Changing a minibinder against a bacterial NifU family protein

The target is a bacterial NifU family protein, or possibly one domain of it.

Target sequence: MEPEISVDTLPTPNPDALMFKVGEPFVARGTFEFTSPESAADSALPRRLFSLAGVRQVLVTSRFVTVNKVSETSWPELVPSIKALIREHLASGEPAVSLVESVESLDTSSPLAAQISRLIDEEIRPAVAQDGGDVQFVGLTPESVVQIRLIGSCSSCPSSTATLAFGIERMITEEFPDVSGVIQV

Starting binder sequence: RRRFFFNMTEDELEELLEEQLEQMRERYSEELFEQVLERFRERFLFVFRFPGRFAGRLRRLFARFFRRR

Here is the predicted structure of the unmutated complex.
Amino acid sequence: MEPEISVDTLPTPNPDALMFKVGEPFVARGTFEFTSPESAADSALPRRLFSLAGVRQVLVTSRFVTVNKVSETSWPELVPSIKALIREHLASGEPAVSLVESVESLDTSSPLAAQISRLIDEEIRPAVAQDGGDVQFVGLTPESVVQIRLIGSCSSCPSSTATLAFGIERMITEEFPDVSGVIQV
Amino acid sequence: RRRFFFNMTEDELEELLEEQLEQMRERYSEELFEQVLERFRERFLFVFRFPGRFAGRLRRLFARFFRRR
């Protein structure tokens, strides 16, 4: 008999977004963003979550699921249902996401690109996760411009996006003087 | 050296941060706001590596939001 799984709820700087964590991974790897019920139709966990009125966006990572709601819906109405659906998903044994991640990255083998990738994975991604989102290193251009993509709730508020992006660009350019800039693709 | 992501000054960043913090305070309970505020402060003071003078300005900004007295 399996013990009941605890689902922790964590706030984000966006009051319309909450992170949900359990003691096991939701997916083995990758980050999967769903912005509509149609996009989630083939993926068990986000499909279940979109059945709830007011769910606007679902992000699934190995460490957490972020649910974004419309402003009109309240969290006390949604949170118990979200937790119940997460527990049902975990009990089902089904994969949370059934599609292959199709995010393309530049084929870079340079030592600089490898170092940038490490900084992003070790320091920048944890900082972005505090917003319930993620960041993807897309590549390094021949002009030494770093290309990134902000994913999830960190892209839902212009002021939050701007302050986060400023910090990310500063981290990268301070650590790597040869980087001429950072852009979002 | 050029920056392509945002053409923002430190003054503009501080203004946006203050606006963001006010919005969070208005919409979160006191307990949740303090929780998010501490994580937000740690990110800007210790992860993003701002220079000492600006870090001091940010530290004072964040201090205005702790303690509701």

All structures and binding outcomes here are computer predictions, not measurements.

Trial 1 is R3N + V47I: no predicted change in binding from the starting design, our first reference. In the binder's opening loop, N3 rests against target F166 and E169, which arginine only grazed. In helix 2, the larger I47 loses valine's packing on target M171. The small gain and loss may cancel, and neither change is kept.

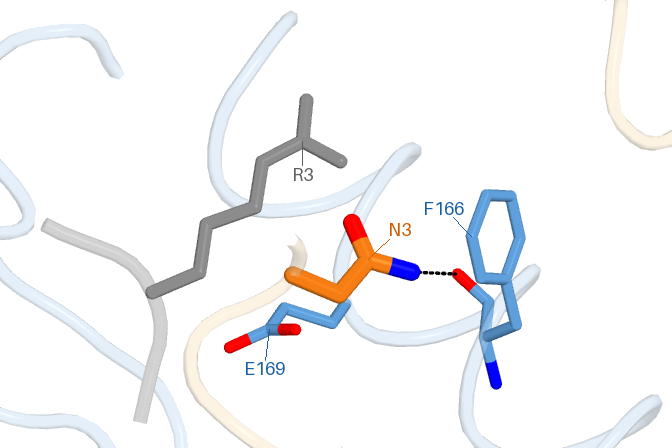
R3N beside target F166 and E169, with the old side chain gray, the new one orange and target residues blue. Here and below, any dashes link polar atoms that lie close in one sampled model; the text counts only contacts that most of the models share.

In trial 2, L17A + A55D + L58G is likely a major setback, and the reference stands. No reliable complex emerges, although L17 in helix 1 only brushed target T163, and A55 and L58 in helix 3 had no steady target contact. Removing leucines and putting glycine in a helix may undermine the binder's own fold.

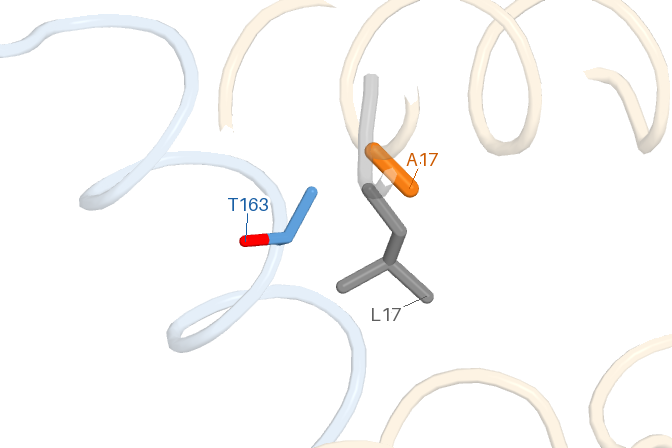
L17A near target T163.

For trial 3, there is reason to expect that F6Y + Q20S + R39Y makes binding much weaker. The binder finds no convincing placement, so these changes are dropped. Loop residue F6 lay against target A162 and A165, Q20 in helix 1 hydrogen-bonded to target S160 and T163, and R39 in helix 2 bonded to the target's P11 backbone. Short serine and rigid tyrosine may be unable to reproduce those bonds.

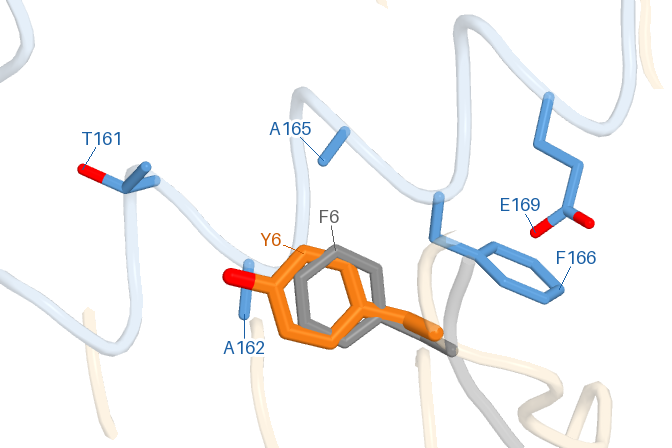
F6Y near target A162, A165 and F166.

With trial 4's F6L + L17K + R49E, the binder's predicted hold loosens sharply, leaving no dependable pose and the same reference. Leucine removes the ring at binder position 6, and lysine puts a charge at a formerly hydrophobic helix position. Loop residue R49 loses the positive charge that paired with target E123. Any of these could contribute.

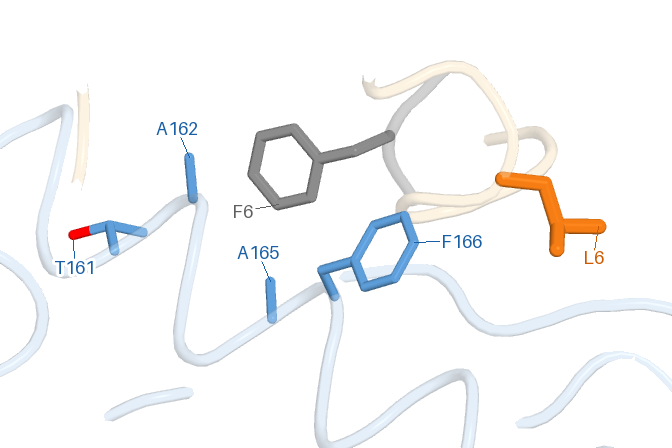
F6L near target A162 and A165.

Trial 5 is R3F + F5Y + R27G: a better predicted binder, and the new reference. The contacts do not readily explain it. F3 has no steady partner, while Y5 lies on target A162 and A165, giving up phenylalanine's backbone bond to target V182. At the end of helix 1, G27 loses arginine's salt bridge to target D16 but also its unfavorable closeness to target K69. Binder V47 and F48 gain packing on target A127 and L164, respectively.

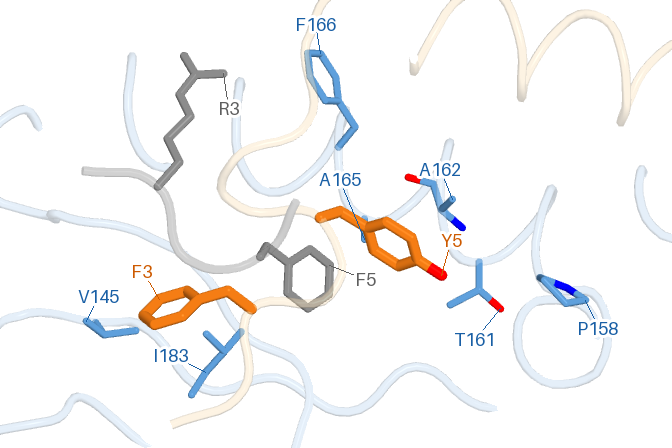
F5Y and R3F near target A162, A165 and I183.

In trial 6, L17V + V36A is likely an improvement, and it becomes the reference. Both side chains shrink. V17 only skims target T163, and A36 in helix 2 keeps target P11 while releasing T12 and P13. Meanwhile binder Q20, Y28 and R39 gain contact with target P13, W75 and L10, respectively. Less bulk may let these neighbors settle against the target.

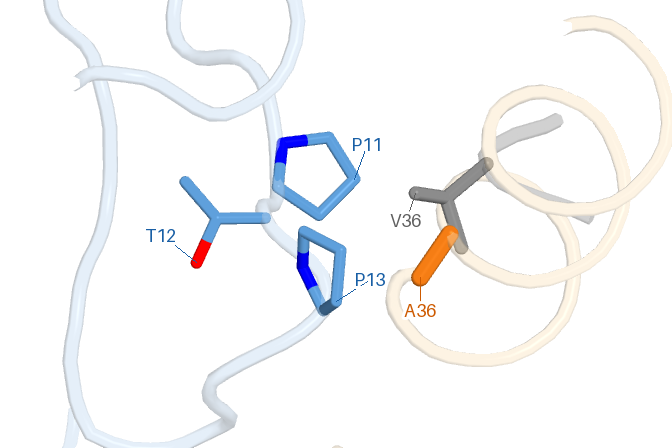
V36A beside target P11, T12 and P13.

For trial 7, there is reason to expect that Y5N + F6L + A36L makes binding much weaker, so the reference stays. N5 loses tyrosine's light contacts, and L6 merely grazes target E169, as phenylalanine did. L36 reaches target T12 as well as P11, but binder Y28 leaves target L18 and W75, and binder R39 leaves target L10. The larger side chain may be propping the surfaces apart.

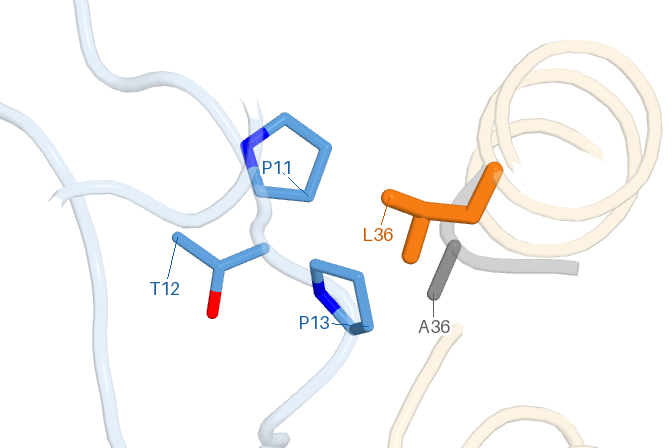
A36L beside target P11, T12 and P13.

With trial 8's L45F + F46R + F50P, the predicted hold tightens, and all three changes carry forward. In helix 2, position 45 still has no steady target contact, but R46 donates a hydrogen bond to target Q130 where phenylalanine had no partner. Loop residue P50 gives up packing on target F166 and R170. The pose shifts, bringing binder F40 onto target S160 and binder R43 onto target Q130. The new bond plausibly helps, though its effect is not isolated.

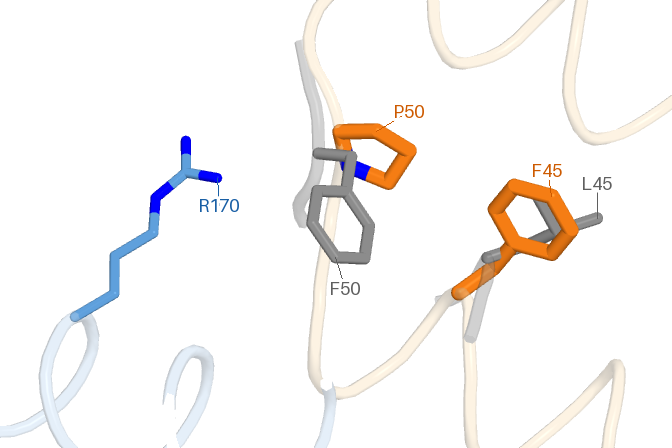
F50P and L45F, shown with target R170.

Trial 9 is F3L + R43Y + R46G: a far worse predicted binder, which is discarded. In the reference, F3 now nestles among target I148, A165, E169, V182 and Q184, whereas leucine only brushes E169. In helix 2, Y43 touches target D131 but lacks arginine's salt bridge to it and hydrogen bonds to target S160. G46 loses the bond to target Q130. Hydrophobic and polar anchors thus disappear together.

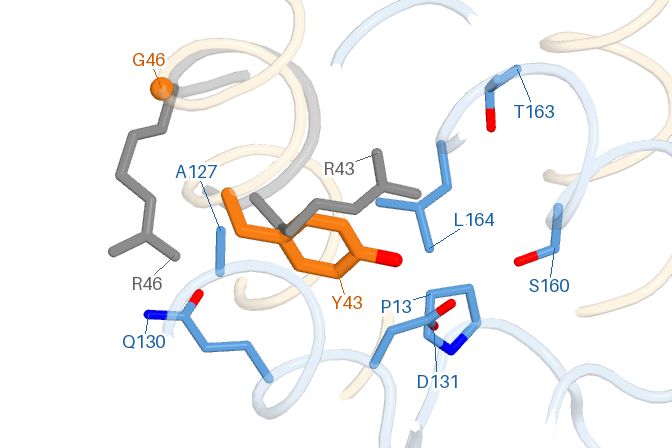
R43Y and R46G near target Q130, D131 and S160.

In trial 10, R2K + L32N + R39Q is likely a severe setback, with no trustworthy pose, and the reference remains. Loop residue R2 rested on target E169, and L32 in helix 2 grazed target P11. R39 lay along target L10 and P11 and bonded to the backbones of P11 and Q130, a span that shorter, neutral glutamine may not manage.

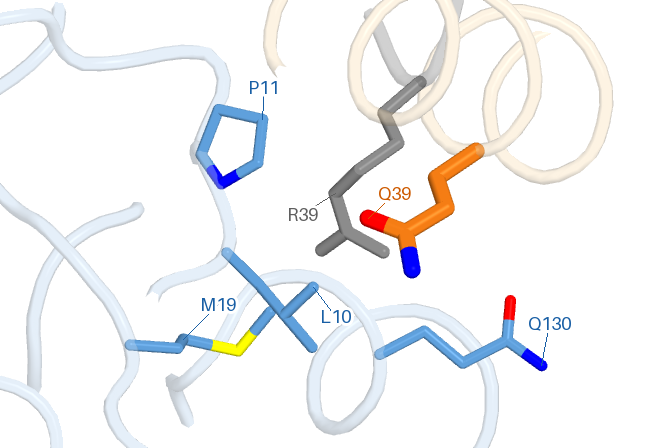
R39Q near target L10, P11 and Q130.

For trial 11, there is reason to expect that V17L + G27L + V47T makes binding far weaker. No clear binding mode survives, and nothing is kept. Binder V17 and G27 only skimmed target S159 and P15, so leucines might crowd the present pose, although L17 suited earlier designs. Threonine matches V47 in shape but brings a hydroxyl to a nonpolar contact with target L164 and G167.

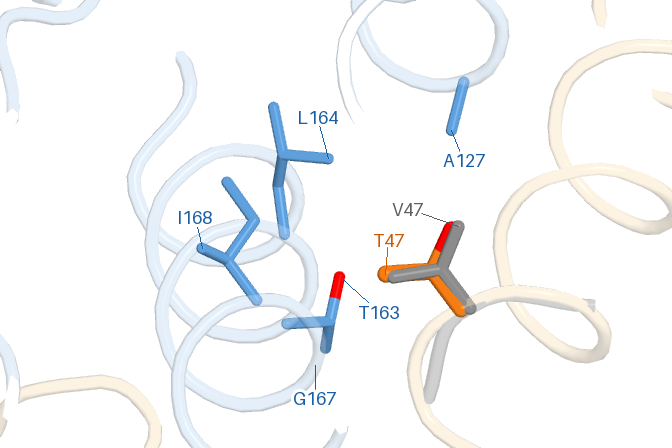
V47T near target L164 and G167.

With trial 12's R2T + Y5E + Y28V, the predicted hold loosens greatly and the pose becomes uncertain, so the reference stays. Binder R2 and Y5 touched target E169 and A162. Y28, in the loop between helices 1 and 2, fitted against target P11, P15, L18 and W75 and hydrogen-bonded to the backbones of T12, N14 and A17. Valine offers neither its ring nor its hydroxyl.

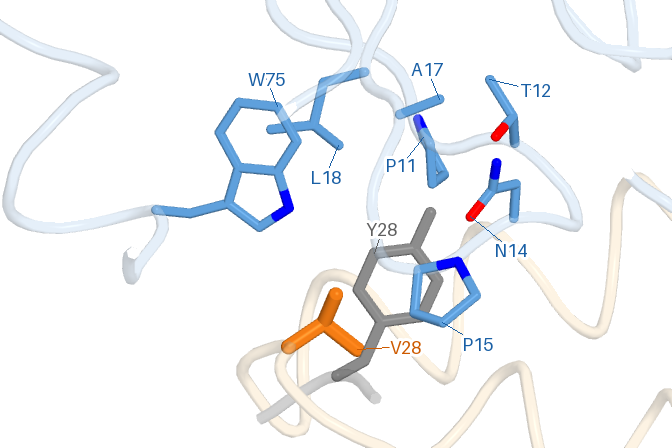
Y28V among target P11, P15, L18 and W75.

Trial 13 is Y28E + F48Y: a much worse predicted binder, again without a credible pose, and it is set aside. Glutamate can accept hydrogen bonds, but it puts a charge among Y28's largely hydrophobic partners and cannot donate to backbone carbonyls. In helix 2, Y48 adds a hydroxyl to a ring that sat against target T163 and F166, perhaps another poor match.

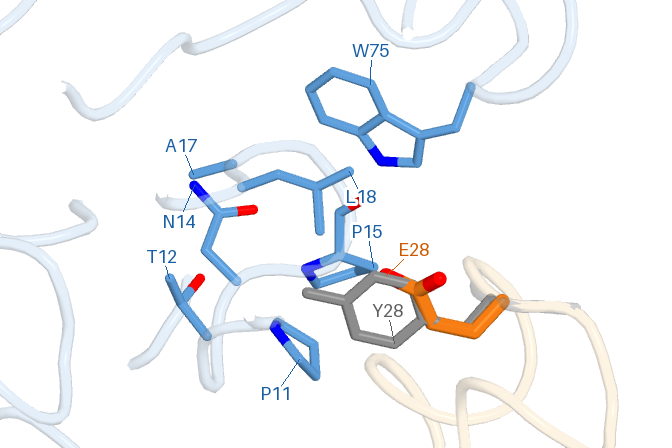
Y28E near target T12, N14, A17 and W75.

In trial 14, F3Y + M24L is likely a large setback, leaving the reference in place. L24 in helix 1 keeps methionine's contact with target P13. Y3, however, loses phenylalanine's hydrophobic seat and only grazes target T161 and Q184, suggesting that the site accommodates a hydroxyl poorly. New contacts between binder Y5 and target E169 apparently do not compensate.

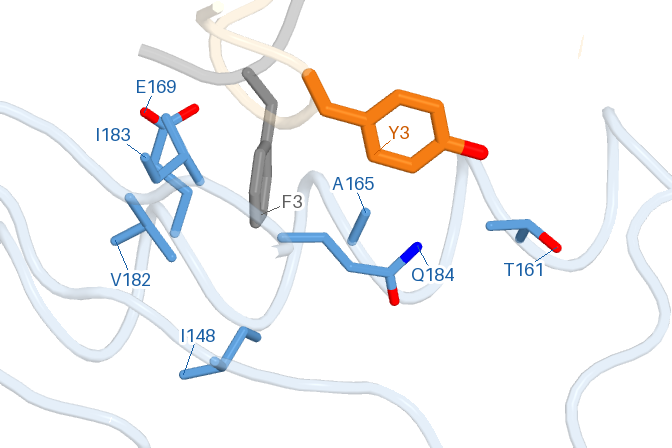
F3Y near target I148, A165, V182 and Q184.

For trial 15, there is reason to expect that V17T + A36N makes binding much weaker, with no settled pose, so both changes are dropped. Each makes a small hydrophobic helix residue polar. Binder V17 had little target contact, so threonine may disturb the binder's own packing. Asparagine is bulkier than alanine and faces target P11, whose ring offers no hydrogen-bond partner.

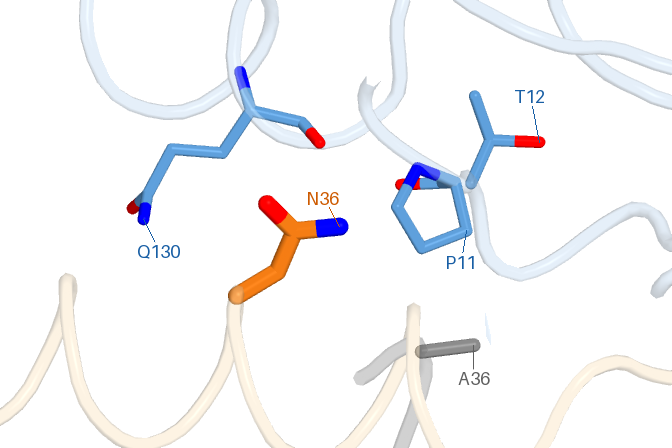
A36N near target P11 and T12.

With trial 16's Y5H + Q20G + V47S, the predicted hold loosens markedly, and the reference stands. H5 loses contact with target A162. G20 lacks glutamine's bond to the target's P13 backbone and its packing on C157, while S47 abandons target L164 and G167. The pose shifts and binder R39 loses its bond to target P11, suggesting that the damage spreads beyond the changed positions.

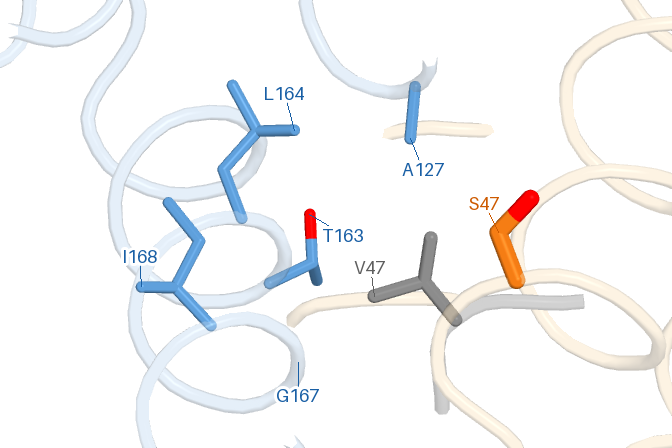
V47S near target A127, L164 and G167.

In trial 17, Y28L + Q35F + A36W is likely a major setback, yielding no reliable complex, and is not kept. Leucine preserves hydrophobicity at binder position 28 but has no side-chain hydrogen bonds to offer. Q35 and A36 in helix 2 both lay against target P11, and two large rings may overfill that space.

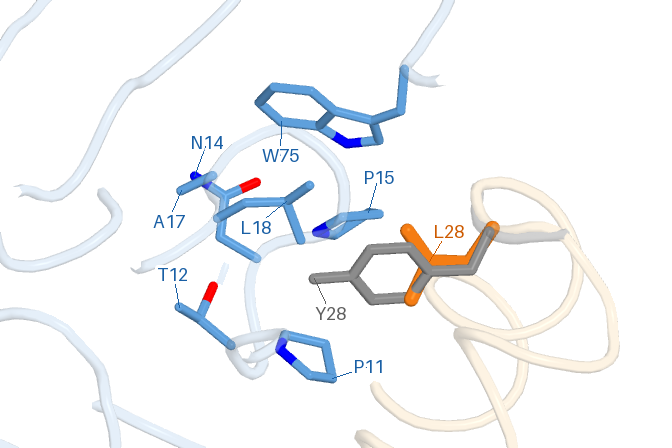
Y28L among target P11, P15, L18 and W75.

The best design overall comes from trial 8 and is predicted to bind far better than the start, with a confidently modelled interface. It carries R3F + F5Y + L17V + R27G + V36A + L45F + F46R + F50P.

Final binder sequence: RRFFYFNMTEDELEELVEEQLEQMREGYSEELFEQALERFRERFFRVFRPPGRFAGRLRRLFARFFRRR

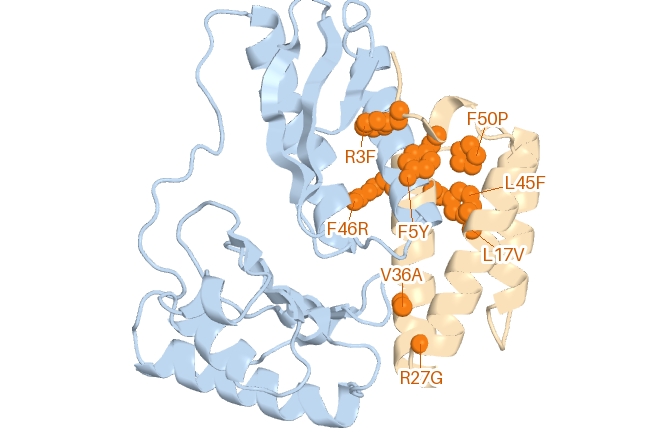
The final complex, with the target pale blue, the binder pale orange and side chains that differ from the start as orange spheres.

Because every trial combines changes, the preferences at single positions are inferences. Around target P11 to L18 and W75, the predictions favor tyrosine at binder position 28, for both packing and bonds to the backbone, with a small nonpolar residue at 36. They favor glutamine at 20 to reach the target's P13 backbone, and arginines at 39, 43 and 46 to engage target P11, Q130, D131 and S160.

Along the target helix that includes T163 to G167, they favor hydrophobic binder residues: L13, F44, V47 and F48. In the final pose, position 3 suits phenylalanine, seated against target I148, A165 and V182. The predictions argue against replacing Y28, removing the interface arginines, adding bulk at 36, or making positions 3, 17 and 47 polar in this design. Leucines with little target contact also deserve care, since they may support the binder's fold.